# Mutational analysis of a nanobody designed against a bacterial Stress responsive A/B Barrel Domain

The target is a bacterial Stress responsive A/B Barrel Domain: MIRHMLLVRWKPEFPEAQRQDWLDKVRALPEKIETIRSLSVGADVLDGQRSWDHGLVADFDSLDDVRAYAVHPDHLPLIAISGPNTEAMASVDFTI

The starting nanobody, numbered sequentially rather than by an antibody scheme, is: EVQLVESGGGLVQPGGSLRLSCAASGFTFSSYHMSWVRQAPGKGLEWIGRIYDVGPTVYNPSLKSLVTISRDNSKNTLYLQMNSLRAEDTATYYCARSEDLFGFFLQDLDIWGQGTTVTVSS

The predicted pose of the binder on its target:
């Protein structure tokens, strides 16, 4: 099983309402992408110097399922939103 | 030597169309994701879109109606078709490479071309 973790830092000019829309769409992905075993996403609540803006954790059966998720037709619209509007992203994908 | 070389830039009238090419060499082109990025004079970098090694594309929503990204792996070439061009589309256009499945935006582009300049003016 693979655990995918993502951290997002948005550009300052990206509006809060659109950040929330992105978050809502991510939360809906398990209903559309059957290979997602679990998914959690949320805004940072610590607001520290090392804090990012949002975090995501998702679990998949295999690395092939992670790759299929990345290019899935229901995931690509989320990439279209995050791509031009993120300041930074970081990720790790590891075996559990 | 890993290289990306853009071509096809030039002067075009408003409402016109242009196709840019990016010739890749020194790496297995078909194994990499590819992006187009532009920079208008005096502006920051703007991501145009990405084409995955396996074919799907994703576009900046503000540009989706104006652009089409394609690739020909047999020719090691990436393409950007631009239509209905406006003066605000005047920019240097770059192709760039990524191996990262998820990251990718500007920070994940490891190899860049020199750029080709497009000027939209009447």

All structures and effects on binding described here are computational predictions, not measurements.

## V58I/Q107M

V58I/Q107M is predicted to impair binding relative to the starting design, which remains the reference. In CDR2, isoleucine covers the same target residues as valine: L76, I79 and A80. In CDR3, methionine gives up glutamine's hydrogen bond to the backbone of target M89, a plausible cost, although the mutations are not separated.

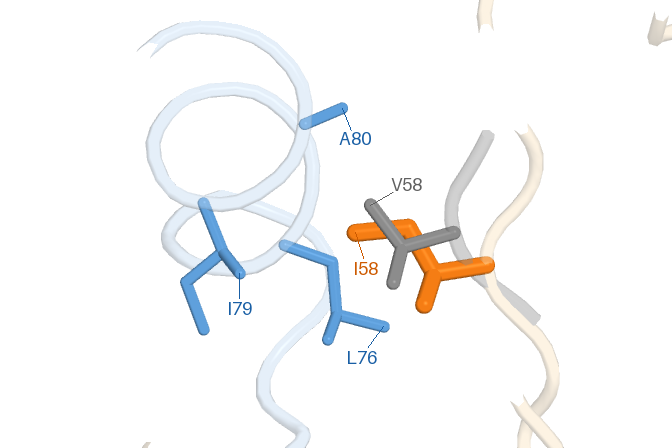
V58I beside target L76, I79 and A80, with the old side chain gray, the new one orange and target residues blue. Here and below, any dashes link polar atoms that lie close in one sampled model; the text counts only contacts that most of the models share.

## L101Y/Q107F

The CDR3 pair L101Y/Q107F is predicted to diminish binding. Tyrosine keeps leucine's contacts with target R67 and A70 and reaches V71, while binder F104 gains target A88. Phenylalanine 107, however, makes no lasting contact, and the lost hydrogen bond to target M89 may outweigh the extra packing.

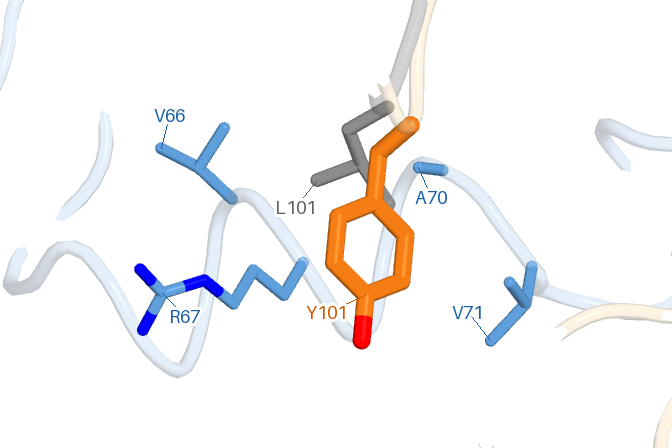
L101Y with target V66, R67, A70 and V71.

## Y52F

Y52F, in CDR2, is predicted to improve binding, and this candidate becomes the reference. Without its hydroxyl, the ring stays against target V71 and trades L76 for I79. These helical residues are all aliphatic, so a wholly nonpolar ring probably suits them better.

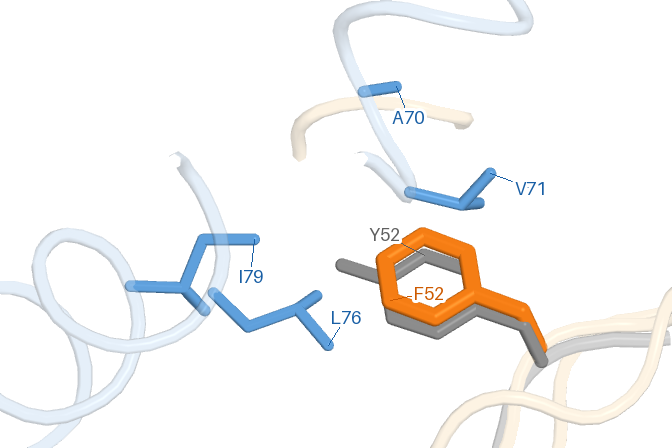
Y52F among target A70, V71, L76 and I79.

## E99P/F105T

Together, the CDR3 mutations E99P/F105T are predicted to boost binding, and both are carried forward. Where F105 only grazes target G83 in the reference, the smaller threonine rests on strand residues A88 and M89. Target H75 also passes from binder F102 to F104. Position 99 has no stable contact before or after, but proline may stiffen the loop, so either mutation could contribute.

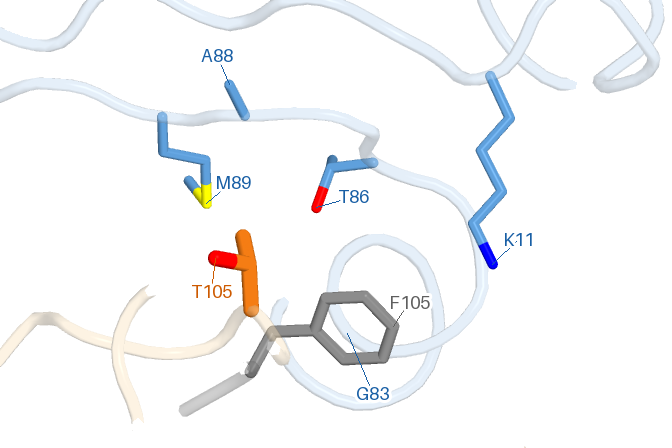
F105T near target G83, T86, A88 and M89.

## L101I/F102S

L101I/F102S, in CDR3, is predicted to impair binding severely. Isoleucine preserves the contacts with target R67 and A70. Serine forms a hydrogen bond to target S91 but abandons the ring's packing against H4, V66, Y69 and A70, and binder F104 loses target M89. A small polar group seems a poor substitute for a ring lying between strand and helix.

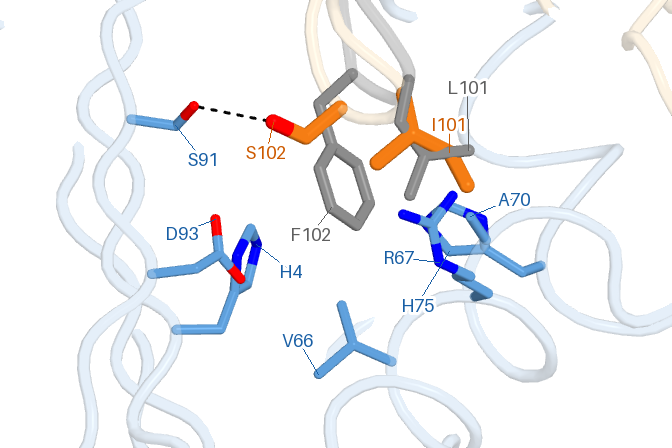
L101I and F102S with target H4, V66, R67, A70 and S91.

## P56L/L101F

Combining P56L in CDR2 with L101F in CDR3 is predicted to diminish binding greatly. Leucine 56 adds target L76 to proline's contact with V71, and phenylalanine 101 retains target R67 and A70. Binder F104 loses target H75, but the contacts do not readily explain so large an effect.

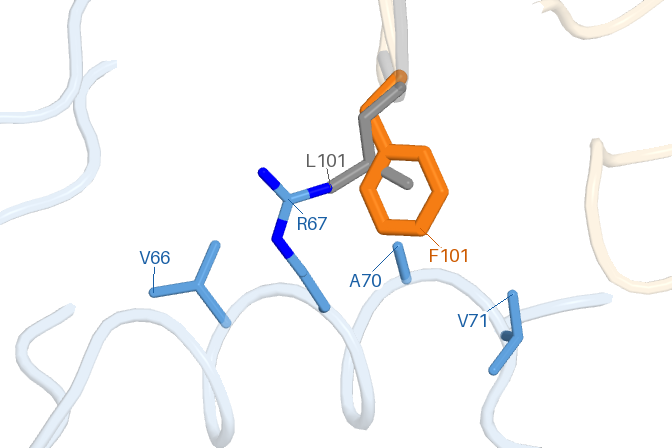
L101F beside target V66, R67, A70 and V71.

## F52I

On its own, F52I is predicted to impair binding sharply. The reference phenylalanine spans target A70, V71 and I79, whereas the isoleucine candidate cannot be placed reliably on the target. Hydrophobicity alone appears insufficient at this CDR2 position, where the ring's reach and flat shape may matter.

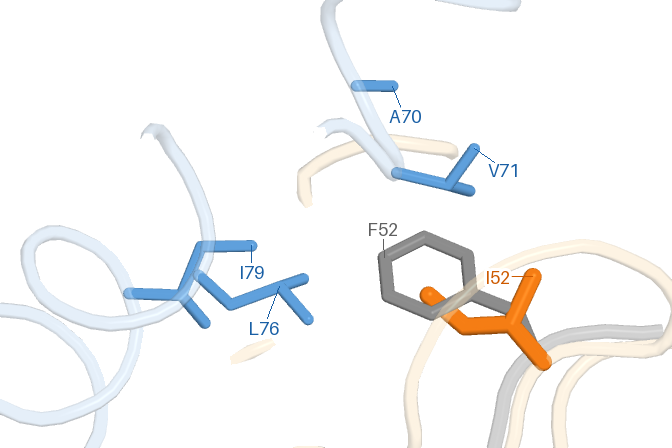
F52I laid onto the earlier design's pose, with target A70, V71, L76 and I79.

## Y59I/F102W

Y59I/F102W is predicted to leave binding about the same and is not retained. Either residue at CDR2 position 59 merely brushes target A80. Tryptophan keeps the contacts with target H4, V66, Y69 and A70, extends to S91 and donates a hydrogen bond to D93. These gains may be offset as binder F104 and T105 lose target H75 and A88, respectively.

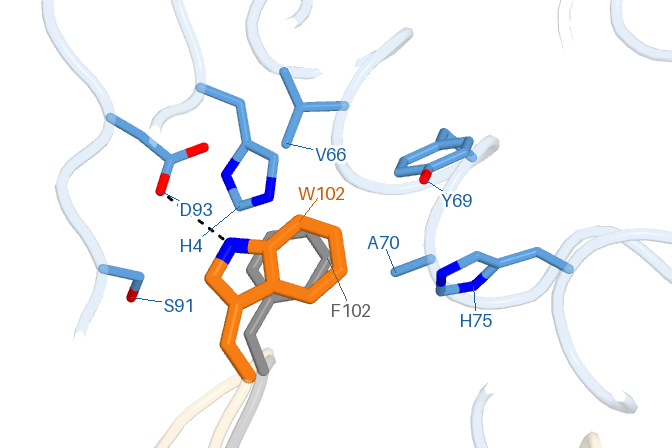
F102W among target H4, V66, Y69, A70, S91 and D93.

## F52S/F104I

The F52S/F104I combination is predicted to diminish binding substantially. Serine 52 loses target A70 and I79 and scarcely reaches V71. In CDR3, isoleucine 104 keeps target I79 but exchanges H75 and M89 for G83. Nearby, binder F102 gains target H75, binder L101 loses target A70, and target A88 passes from binder T105 to Q107. Given the F52I result, losing the ring at 52 is a likely contributor.

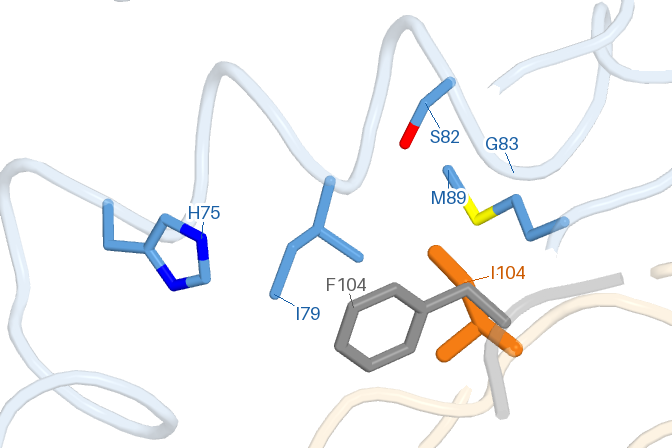
F104I with target H75, I79, G83 and M89.

## F52I/V54T

F52I/V54T, both in CDR2, is predicted to impair binding greatly. Binder F52 and V54 both lean on target V71 in the reference, but the candidate has no dependable bound arrangement. The more polar threonine does not rescue F52I, and its own effect is unresolved.

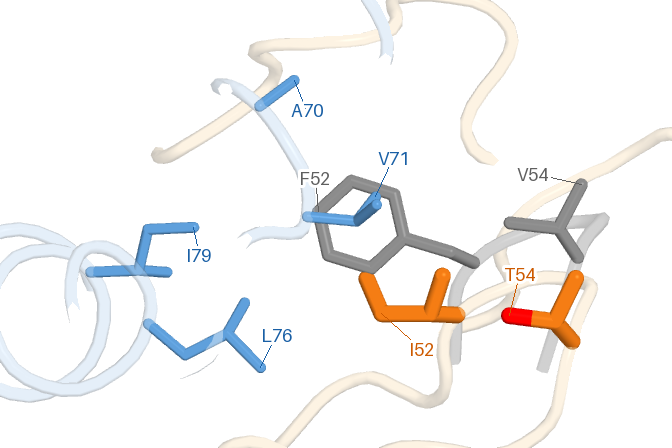
F52I and V54T near target A70, V71, L76 and I79.

## F52I/F104L

Pairing F52I with F104L is predicted to diminish binding steeply. Aliphatic side chains replace both rings that meet target I79, and the nanobody's placement becomes uncertain. Since F52I alone does the same, little can be inferred about leucine at 104.

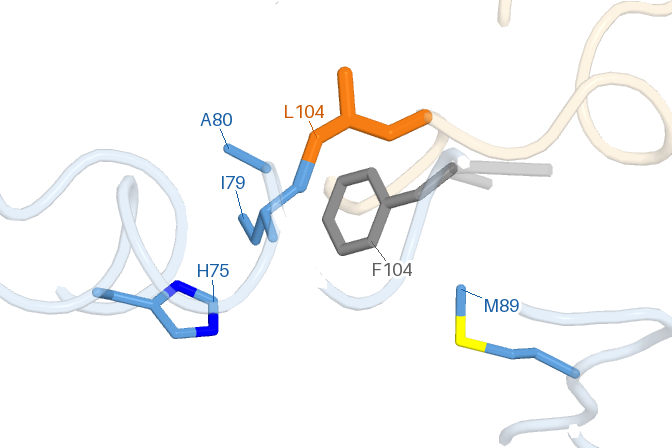
F104L beside target H75, I79, A80 and M89.

## P56L

P56L alone is predicted to impair binding. Leucine keeps target V71 and adds L76, so the contacts do not explain the loss, though its bulk may fit awkwardly. The penalty is smaller than that of P56L/L101F, suggesting that L101F carries its own cost in that pair.

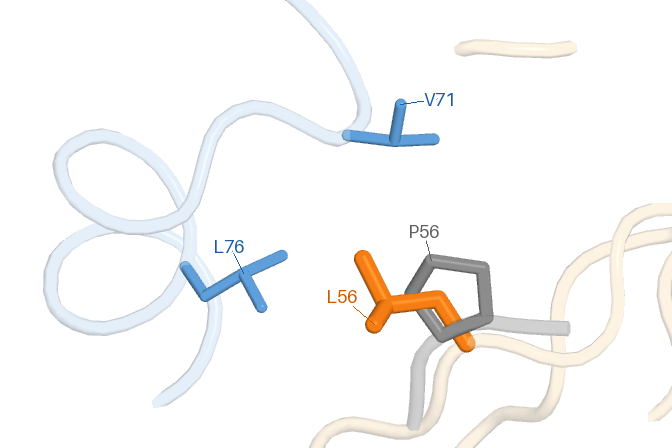
P56L with target V71 and L76.

## P56V/Y59V

The CDR2 pair P56V/Y59V is predicted to improve binding and gives the new reference. Valine 56 reaches target L76 as well as V71, just as leucine does, while valine 59, like tyrosine, only skims target A80. The compact valine may fit this helical surface better than leucine, but the benefit could also come from Y59V.

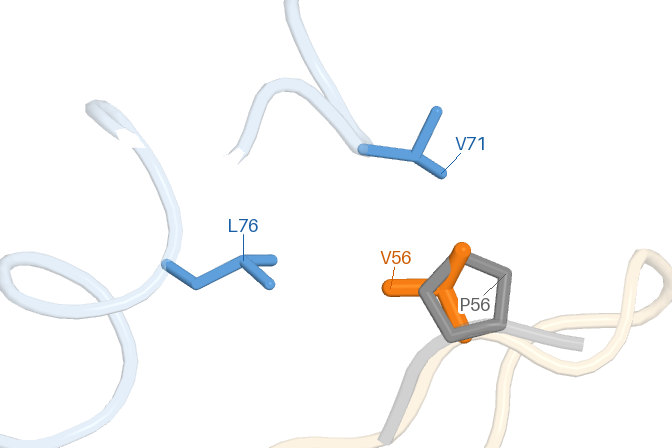
P56V with target V71 and L76.

## Q107R

With Q107R, predicted binding is essentially unchanged, and the reference stands. In this background the CDR3 glutamine makes only glancing contact with target E87, as does arginine. The opposite charges bring no evident salt bridge.

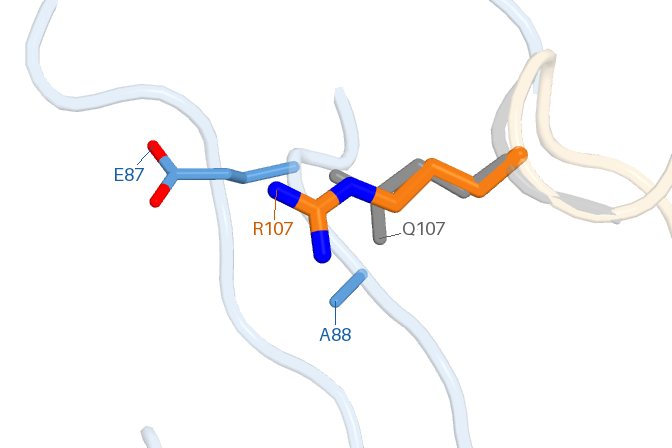
Q107R near target E87 and A88.

## V58Y/F102L

V58Y/F102L is predicted to impair binding heavily. In the reference, binder V58 lies against target I79 and A80, and binder F102 against target H4, V66, Y69 and A70. The candidate yields no trustworthy complex, so crowding by tyrosine and underfilling by leucine both remain conjectures.

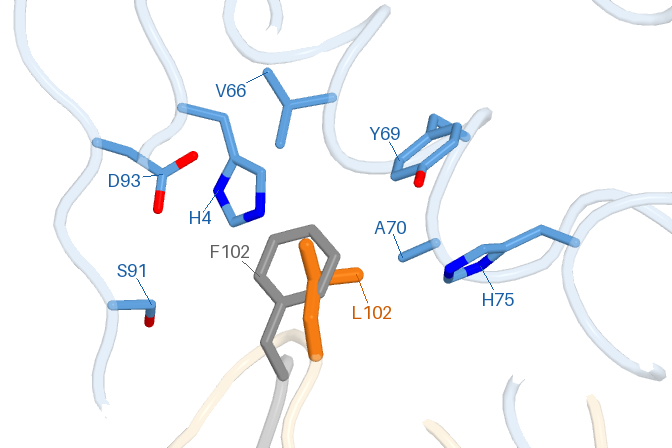
F102L among target H4, V66, Y69 and A70.

## H33S/F52Y

H33S/F52Y is predicted to diminish binding strongly. CDR1 position 33 has no persistent target contact with either residue. The restored tyrosine keeps target V71 but loses A70 and I79, and binder F104 leaves target H75. This agrees with the earlier preference for phenylalanine, although H33S may act indirectly.

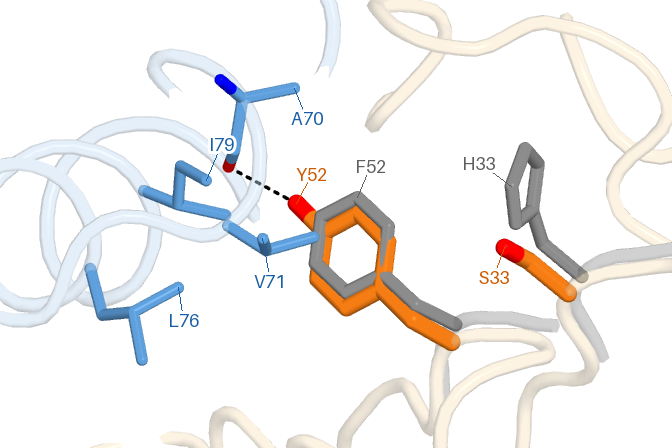
H33S and F52Y with target A70, V71, L76 and I79.

## F52D

The single mutation F52D is predicted to impair binding severely. No reliable placement emerges from which to read new contacts. Aspartate removes the ring and would bring a charge to nonpolar target A70, V71 and I79, where shedding its water is probably costly.

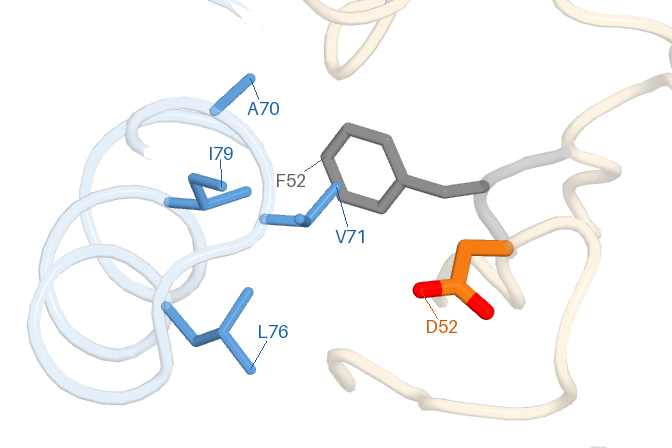
F52D beside target A70, V71, L76 and I79.

## F104N/Q107F

F104N/Q107F is predicted to have little effect on binding and is not adopted. Asparagine keeps target I79 but releases H75 and M89, and binder T105 loses target A88. Phenylalanine 107 stays at the fringe of target E87. Unless Q107F compensates in some unseen way, the ring at 104 appears dispensable.

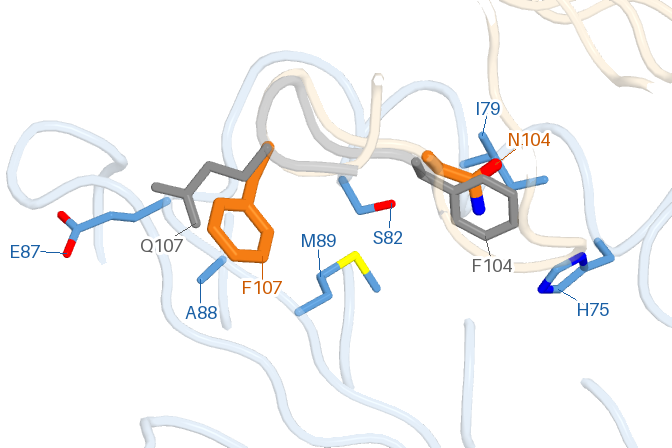
F104N and Q107F with target H75, I79, E87, A88 and M89.

## V56M/V58E

In CDR2, V56M/V58E is predicted to diminish binding greatly. The reference valines together cover target V71, L76, I79 and A80, whereas the candidate cannot be positioned with confidence. Glutamate's charge may suit this nonpolar patch poorly, and methionine may be too long, but neither is tested alone.

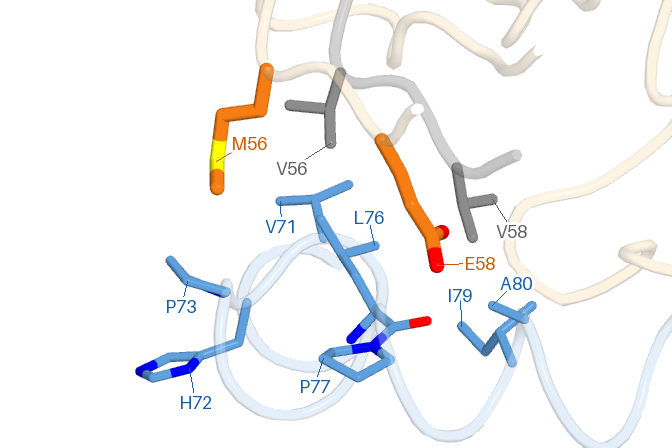
V56M and V58E near target V71, L76, I79 and A80.

## Final design and the target's preferences

The best design carries Y52F/P56V/Y59V/E99P/F105T, which together are predicted to improve binding greatly over the start, with a confidently modelled interface.

Its sequence is: EVQLVESGGGLVQPGGSLRLSCAASGFTFSSYHMSWVRQAPGKGLEWIGRIFDVGVTVVNPSLKSLVTISRDNSKNTLYLQMNSLRAEDTATYYCARSPDLFGFTLQDLDIWGQGTTVTVSS

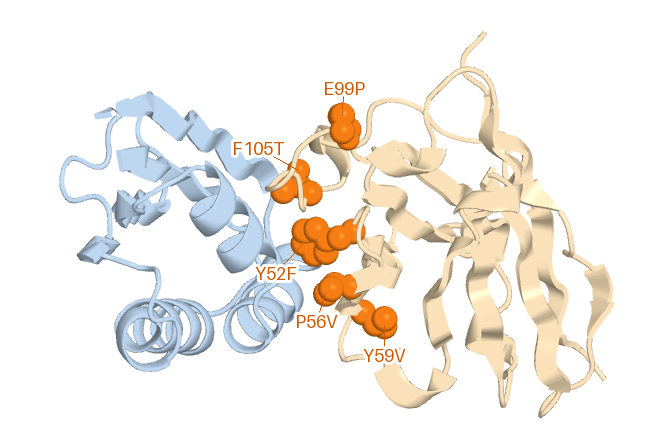
The whole final complex, with the target pale blue, the binder pale orange and side chains that differ from the start as orange spheres.

The predictions favor close, largely nonpolar packing on the target's helical surface and neighboring strands. The clearest preference is for phenylalanine at binder position 52, against target A70, V71 and I79. Position 102 appears to need an aromatic ring, phenylalanine or possibly tryptophan, against target H4, V66, Y69 and A70.

Around these rings, the favored design places compact valines at 56 and 58 along target V71, L76, I79 and A80, leucine at 101 on target R67 and A70, and threonine at 105 on target A88 and M89. Support for binder V56 and T105 comes only in combination with V59 and P99, respectively. Framework residues W47, N60 and P61, never varied, cover target A80, G83 and P84. Binder positions 104 and 107 seem more tolerant in the final background.

The predictions disfavor aliphatic or polar replacements at 52, loss of the ring at 102 and leucine at 56. Paired mutations also argue, less directly, against extra bulk or charge at 58 and aromatic residues at 101. Side chains that match the shape of this surface appear to serve better than those that simply reach more of it.